# Antibody variants against an EVE domain protein

The target is an EVE domain-containing protein from Candidatus Lokiarchaeota archaeon: MASKDFNYYLFIVQESNWDIVKSGNIIGTDNKDIYDEIKANDKILVYVSGISQIKGLYEVISKYKEDIPIFEGKNRPYRFKLNLIEFFEDRSEFKDLVPKLNFIENKEKWYTHLGGIKGVKALTLRDYTAMIKSLK

The starting antibody Fv, with heavy (HC) and light (LC) chains each numbered sequentially: VH: QVQLVQSGAEVKKPGASVKVSCKAFGYVNLEDPLHWVRQAPGQGLEWVGWIIPKFGITRYAQKFQGRVTMTRDTSISTAYMELSRLRSDDTAVYYCARYVKDENGRWESYWGQGTMVTVSS VL: DIQMTQSPSSVSASVGDRVTIACQASQSISNELNWYQQRPGKAPQLLIYKASNLKSGVPSRFSGSGSGTDFTLTINSLQPEDFATYYCQQLWRLPLTFGGGTKLEIK

Predicted complex (target, then binder):
Amino acid sequence: MASKDFNYYLFIVQESNWDIVKSGNIIGTDNKDIYDEIKANDKILVYVSGISQIKGLYEVISKYKEDIPIFEGKNRPYRFKLNLIEFFEDRSEFKDLVPKLNFIENKEKWYTHLGGIKGVKALTLRDYTAMIKSLK
Amino acid sequence: QVQLVQSGAEVKKPGASVKVSCKAFGYVNLEDPLHWVRQAPGQGLEWVGWIIPKFGITRYAQKFQGRVTMTRDTSISTAYMELSRLRSDDTAVYYCARYVKDENGRWESYWGQGTMVTVSS
Amino acid sequence: DIQMTQSPSSVSASVGDRVTIACQASQSISNELNWYQQRPGKAPQLLIYKASNLKSGVPSRFSGSGSGTDFTLTINSLQPEDFATYYCQQLWRLPLTFGGGTKLEIK
């Protein structure tokens, strides 16, 4: 029986909100189910839309709820305090990772897999590992 | 308990700039936004923007984008709002404000006394 | 931007009356709405947060209701000190817009 201590998530962040994640080590969602699921020590990869790149890898420290909005766009009251593991500066565009990712079933319209899930996607270990290997 | 104290009234000519200060007395969480709100004489309240003092991160209402700059000096517990290229319709009282949740989850608001900025030729 | 429309813009009422002030958002804001009282020459003061919760120390004659787009502030048994201007503000999405205000005159 395999033991899995941590889960892996991809968060989709608008470019206008990247400074809050990068400088503030705070990320949010409006998805209560994902908020309830994510725990301390889970790993978060941050995709920044508009740039179309994975910009950072983070570890969850804690979570909290705050109703007053700080993010542009949709209010994201379910928030996580993060510890930075690594920035990925000047790395490959996301489309170059697409062939290696199982959750991207439509390789030609890969961008459709990044919308419609309320800005967060749970990753399999396989897809997480593939992303990390390609970004390093 | 928090008290916000603002700088005194200003009289400016069109085209000038004004910088209003807001000093906090008492404990404040520097990760919480400090808001700026204005009110023209006889008019309603208008949100200008906010700054998160710890990080210097700002957001402005679009009508002020390019003319407003919010800064802070955390060593003296003071935030600033600077508005440039002043027009007569910038004549208003400018407030700083904080919204805080107490230990029981109840919200409070703390407002500065306001700073009158008059723009006249 | 979310537009907040208050009505009426002013109202005259007598001590002891019940007064109702409406606030309508241009899109759903859930319950993320504050009410403020502003007395002449003073900064605004929070009365009600999250549509219906009284701020500590606010008299129980004040109440708030609504969700989504339609919100109401009610003052039961109006008192002379309630002469002020009242504002709603949405806290759902930036910019944090205010309603145009309702001036309550006691007559």

All structures and binding effects here are computed predictions, and experiments might show something different.

1. What happens with HC Arg59→Gln? This CDR-H2 arginine forms salt bridges with target Asp19 and Glu72, hydrogen-bonds to the Ser16 backbone and rests against Ile20. The variant scores below the starting design, so arginine stays. Glutamine's contacts cannot be placed reliably, but a shorter, neutral side chain is probably a poor substitute between acidic residues.

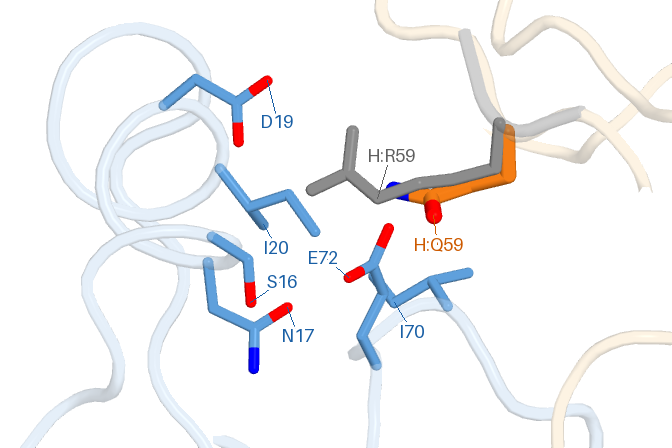
HC Arg59→Gln is overlaid on the earlier pose, with the old side chain gray, the new one orange and target residues, including Asp19 and Glu72, blue. The close-ups each come from a single predicted structure, whose polar contacts are dashed; the text counts only contacts that most of the models share.

2. How does LC Leu94→Asn fare in CDR-L3, where leucine lies against target Ile70? Predicted affinity decreases relative to the starting design, and the mutation is dropped. The new binding geometry is uncertain, though a polar amide is likely a worse partner than leucine for a hydrophobic isoleucine.

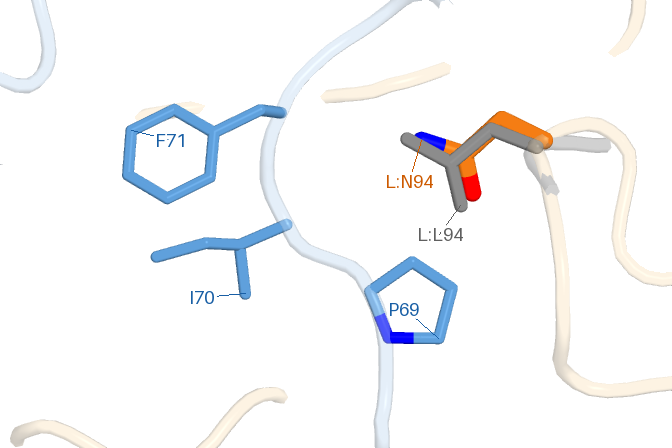
LC Leu94→Asn is superimposed on the earlier pose beside target Pro69, Ile70 and Phe71.

3. What does HC Arg59→Tyr do in place of the salt bridges to target Asp19 and Glu72? This variant is expected to be a much weaker binder than the starting design. It yields no dependable pose. Tyrosine and glutamine differ in shape but both lack a positive charge, which suggests that charge matters here.

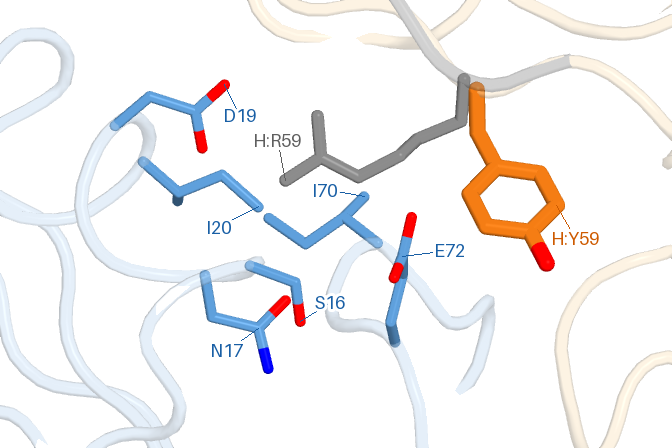
HC Arg59→Tyr is laid onto the earlier pose near target Ser16, Asp19 and Glu72.

4. What follows from HC Phe55→Leu, which replaces a CDR-H2 ring resting on target Ser23 and Gly24? Predicted affinity is about unchanged, and the starting design remains the best design so far. Leucine touches only Gly24, so the Ser23 contact appears to contribute little.

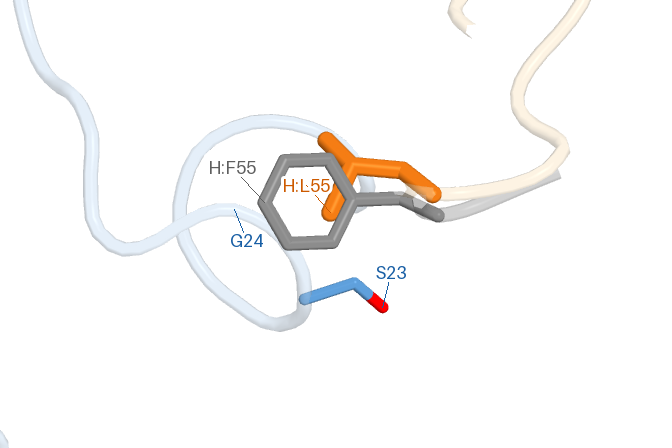
HC Phe55→Leu is shown with target Ser23 and Gly24.

5. How does the interface respond to HC Ile57→Lys, at a CDR-H2 position that sits against target Asp19 and Ile20? The modelled interaction gets much weaker, and isoleucine is retained. Where lysine would settle is unclear. It could in principle pair with Asp19, but losing a compact hydrophobic contact and adding a charge near HC Arg59 may cost more.

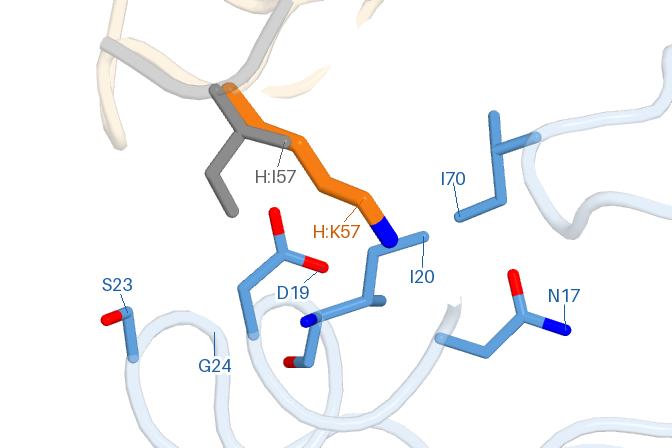
HC Ile57→Lys is overlaid on the earlier pose near target Asp19 and Ile20.

6. What is the effect of LC Leu96→Val, where the CDR-L3 leucine meets target Pro69? The variant scores far below the starting design and is set aside. No trustworthy pose emerges. Valine is also hydrophobic, but it is shorter and branches closer to the backbone, so it may fail to reach the proline.

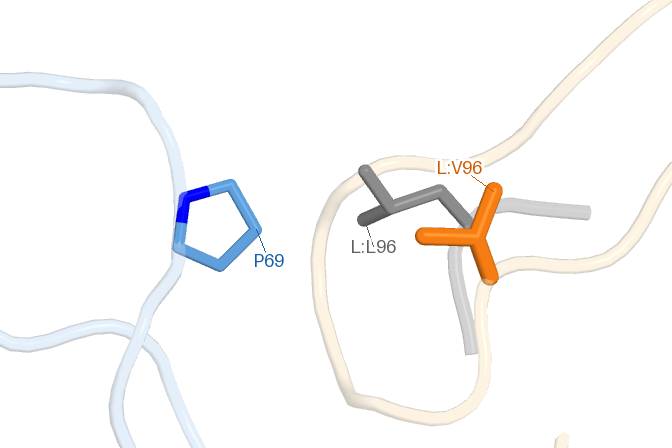
LC Leu96→Val appears beside target Pro69.

7. What about LC Glu32→Tyr in CDR-L1, where glutamate presses against the similarly charged target Asp67? Predicted affinity increases greatly, making this the best design so far. Tyrosine lies against Asp67 and hydrogen-bonds to it. Asp67 also gains a salt bridge with HC Lys101 and a contact with HC Trp107, which leaves target Glu66. LC Trp92 now meets target Lys74, while LC Leu91 loses target Ile68. Relief of charge repulsion is a likely cause of the gain.

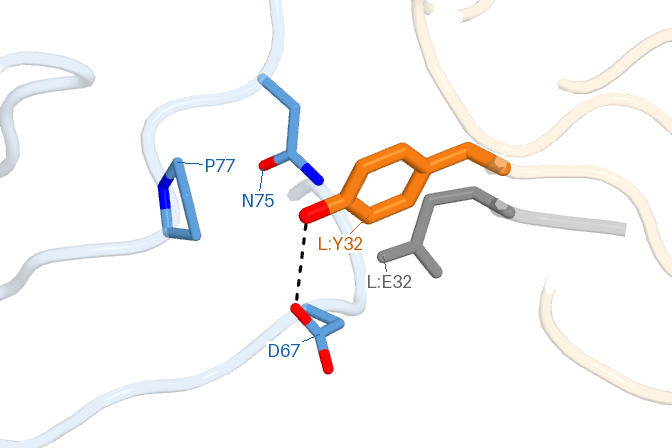
LC Glu32→Tyr is shown with target Asp67, Asn75 and Pro77.

8. With LC Tyr32 carried forward, what does LC Trp92→Ser change? The CDR-L3 tryptophan contacts target Lys74 and Asn75 and shares a backbone hydrogen bond with the latter. The variant scores about level with the best design so far and is not adopted. Serine keeps the backbone bond, while the ring's contacts and the hydrogen bond from LC Tyr32 to target Asp67 disappear, apparently at little cost.

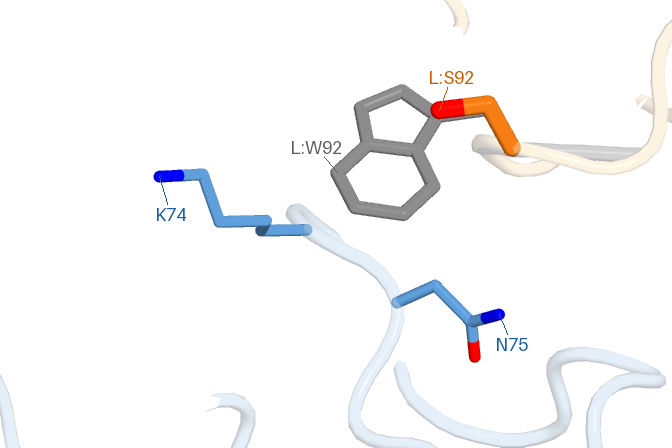
LC Trp92→Ser is drawn next to target Lys74 and Asn75.

9. What comes of LC Tyr32→Ala, which removes the side chain that touches and hydrogen-bonds to target Asp67? The modelled interaction gets stronger, and alanine is carried forward. It makes no lasting target contact. LC Lys50 also stops packing against Asp67, and LC Trp92 loses its contact with target Lys74 and its backbone bond to Asn75. Tyrosine's benefit therefore probably came from removing glutamate, although the contacts do not explain alanine's further advantage.

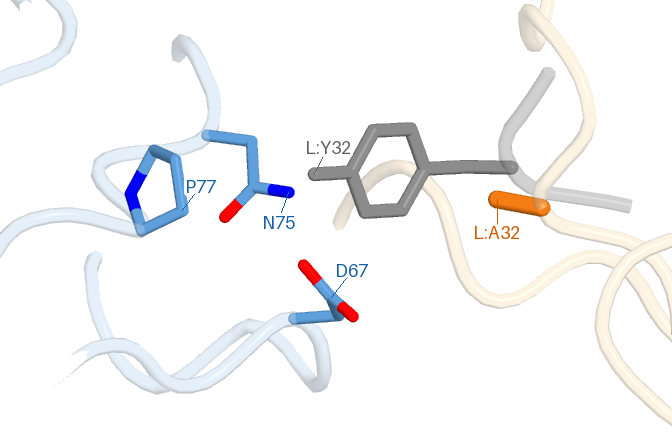
LC Tyr32→Ala appears with target Asp67, Asn75 and Pro77.

10. Does it matter if HC Phe55→Tyr adds a hydroxyl to a ring that now touches only target Gly24? Predicted affinity holds about steady, so phenylalanine stays. Tyrosine adds a contact with target Ser23 and a hydrogen bond to the Gly24 backbone. That bond may simply replace one made with water, leaving little net gain.

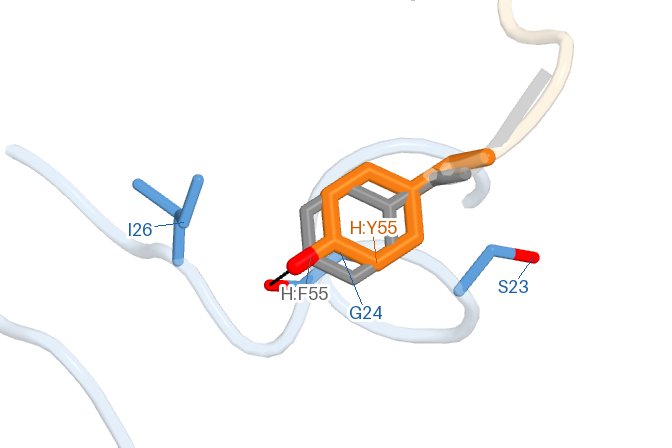
HC Phe55→Tyr is shown near target Ser23, Gly24 and Ile26.

11. How does LC Leu91→Tyr play out in CDR-L3, where leucine is again in contact with target Ile68? The variant is expected to be a far weaker binder than the best design so far. Tyrosine touches target Asp67 as well as Ile68, and LC Leu94 picks up target Pro69. These added contacts do not account for the drop, but the larger ring may fit poorly.

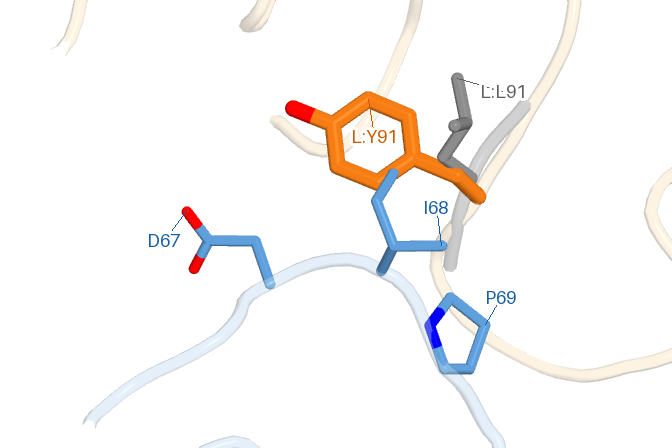
LC Leu91→Tyr is drawn with target Asp67, Ile68 and Pro69.

12. What does LC Trp92→Leu do, now that tryptophan only grazes target Pro69 and Asn75? Predicted affinity decreases, and tryptophan is kept. Leucine brushes the same residues, so the contacts offer no explanation. Serine was tolerated here alongside LC Tyr32, and the difference could reflect either the side chain or its changed surroundings.

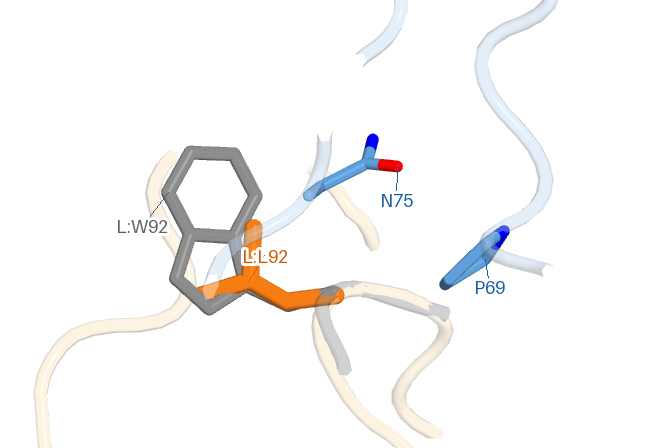
LC Trp92→Leu appears beside target Pro69 and Asn75.

13. How does HC Phe55→Leu behave with LC Ala32 in place and phenylalanine resting on target Gly24? It scores about the same as the best design so far, which stands. Leucine preserves the Gly24 contact, suggesting that an aromatic ring is optional here.

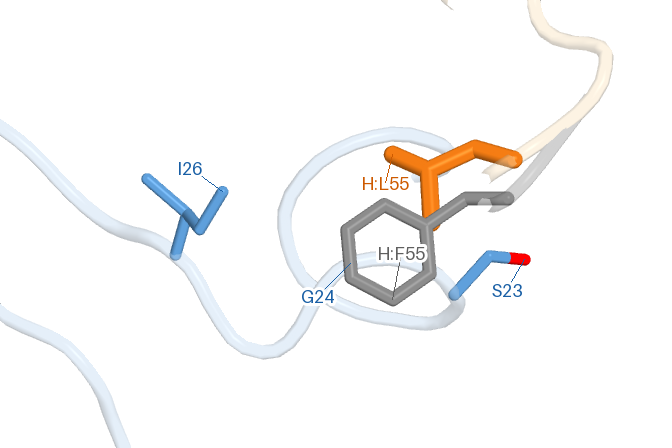
HC Phe55→Leu is pictured with target Ser23, Gly24 and Ile26.

14. What results from HC Glu31→Ala, given that this CDR-H1 glutamate forms a salt bridge with target Lys81? The modelled interaction gets weaker, so glutamate remains. Alanine has no consistent target contact, and a new salt bridge between HC Lys101 and target Glu66 apparently does not compensate. Unlike the original LC Glu32, this glutamate faces an opposite charge, which probably explains its value.

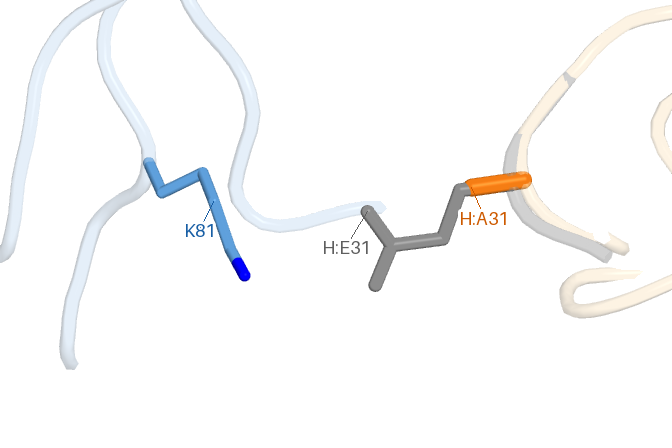
HC Glu31→Ala is shown beside target Lys81.

15. Where does LC Arg93→Gln land, replacing a CDR-L3 arginine that leans on target Gly73? Predicted affinity barely moves, and the mutation is not kept. Glutamine hydrogen-bonds to the Gly73 backbone. This arginine has no salt bridge to the target to lose, which may be why its charge is dispensable.

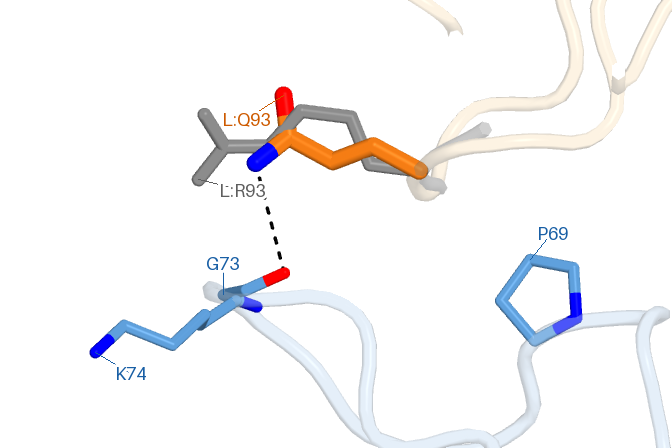
LC Arg93→Gln is drawn near target Pro69, Gly73 and Lys74.

16. What happens with HC Trp107→Arg in CDR-H3, where tryptophan lies across target Asp67 and Ile68? The variant scores above the best design so far and takes its place. Arginine keeps the Ile68 contact and forms a salt bridge with target Glu66, while HC Pro33 loses touch with target Ile70. Arginine likely suits this spot because its long stem can cover a hydrophobic residue while its tip pairs with an acid.

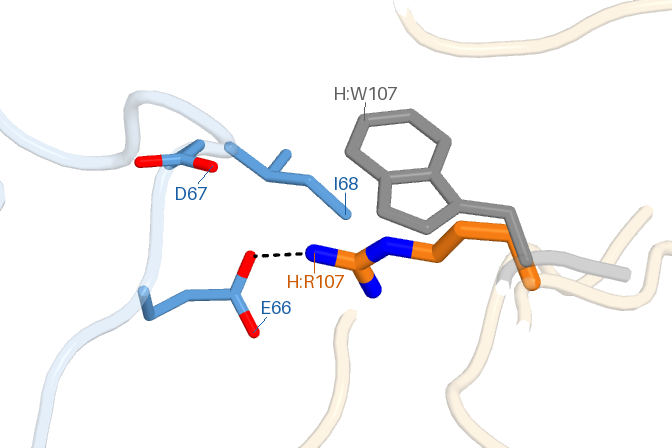
HC Trp107→Arg appears with target Glu66, Asp67 and Ile68.

17. What difference does HC Phe55→His make where phenylalanine meets target Gly24? The modelled interaction is about as strong as before, and phenylalanine stays. Histidine makes the same contact. As with leucine and tyrosine, the likely reason is that resting against a glycine demands little specific chemistry.

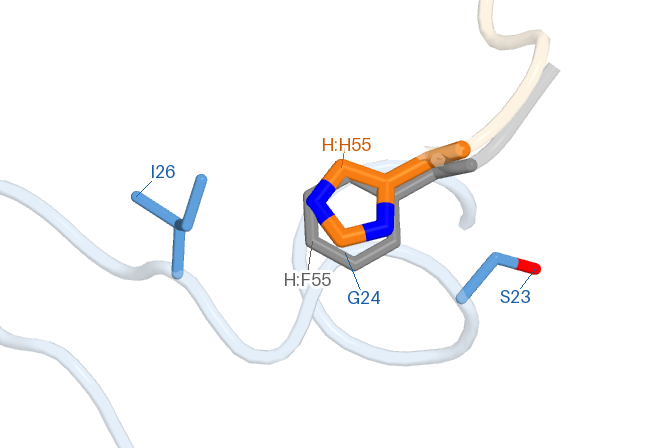
HC Phe55→His is shown with target Ser23, Gly24 and Ile26.

The best design overall carries LC Glu32→Ala and HC Trp107→Arg and is expected to be a much stronger binder than the starting design: VH: QVQLVQSGAEVKKPGASVKVSCKAFGYVNLEDPLHWVRQAPGQGLEWVGWIIPKFGITRYAQKFQGRVTMTRDTSISTAYMELSRLRSDDTAVYYCARYVKDENGRRESYWGQGTMVTVSS VL: DIQMTQSPSSVSASVGDRVTIACQASQSISNALNWYQQRPGKAPQLLIYKASNLKSGVPSRFSGSGSGTDFTLTINSLQPEDFATYYCQQLWRLPLTFGGGTKLEIK

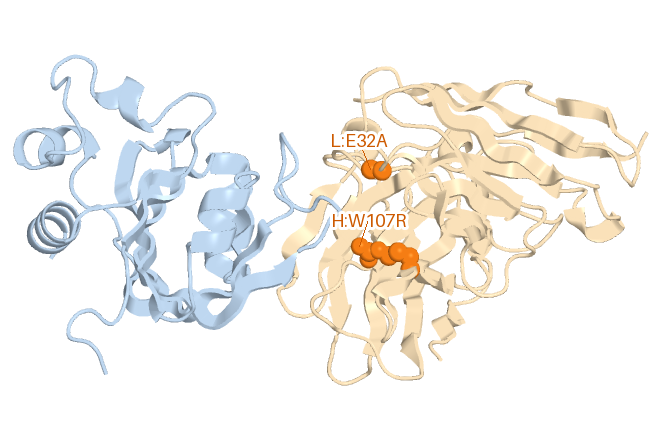
The final complex shows the target in pale blue and the antibody in pale orange, with the side chains of LC Ala32 and HC Arg107 as orange spheres.

For this target, the predictions favor hydrophobic contacts along its Ile68–Pro69–Ile70 loop. HC Tyr99 and HC Arg107 meet Ile68, HC Trp50 meets Ile70, and LC Leu94 and LC Leu96 together cover Pro69 and Ile70. HC Tyr99 and HC Trp50 were not varied, so their importance is inferred from structure alone. Size and polarity both seem to count: leucine is preferred over tyrosine at LC 91, asparagine at LC 94 and valine at LC 96. Against target Ile20, HC 57 favors isoleucine over lysine.

Around that loop, the predictions favor complementary charges: HC Arg59 with target Asp19 and Glu72, HC Arg107 with target Glu66, and HC Glu31 with target Lys81. The untested LC Lys50 likewise pairs with target Asp67. They argue against neutralizing HC 59 or HC 31, and against an acid at LC 32, where small, neutral alanine does best of the residues tried. HC 55 and LC 93 look permissive, and a new hydrogen bond at either leaves predicted affinity about where it was.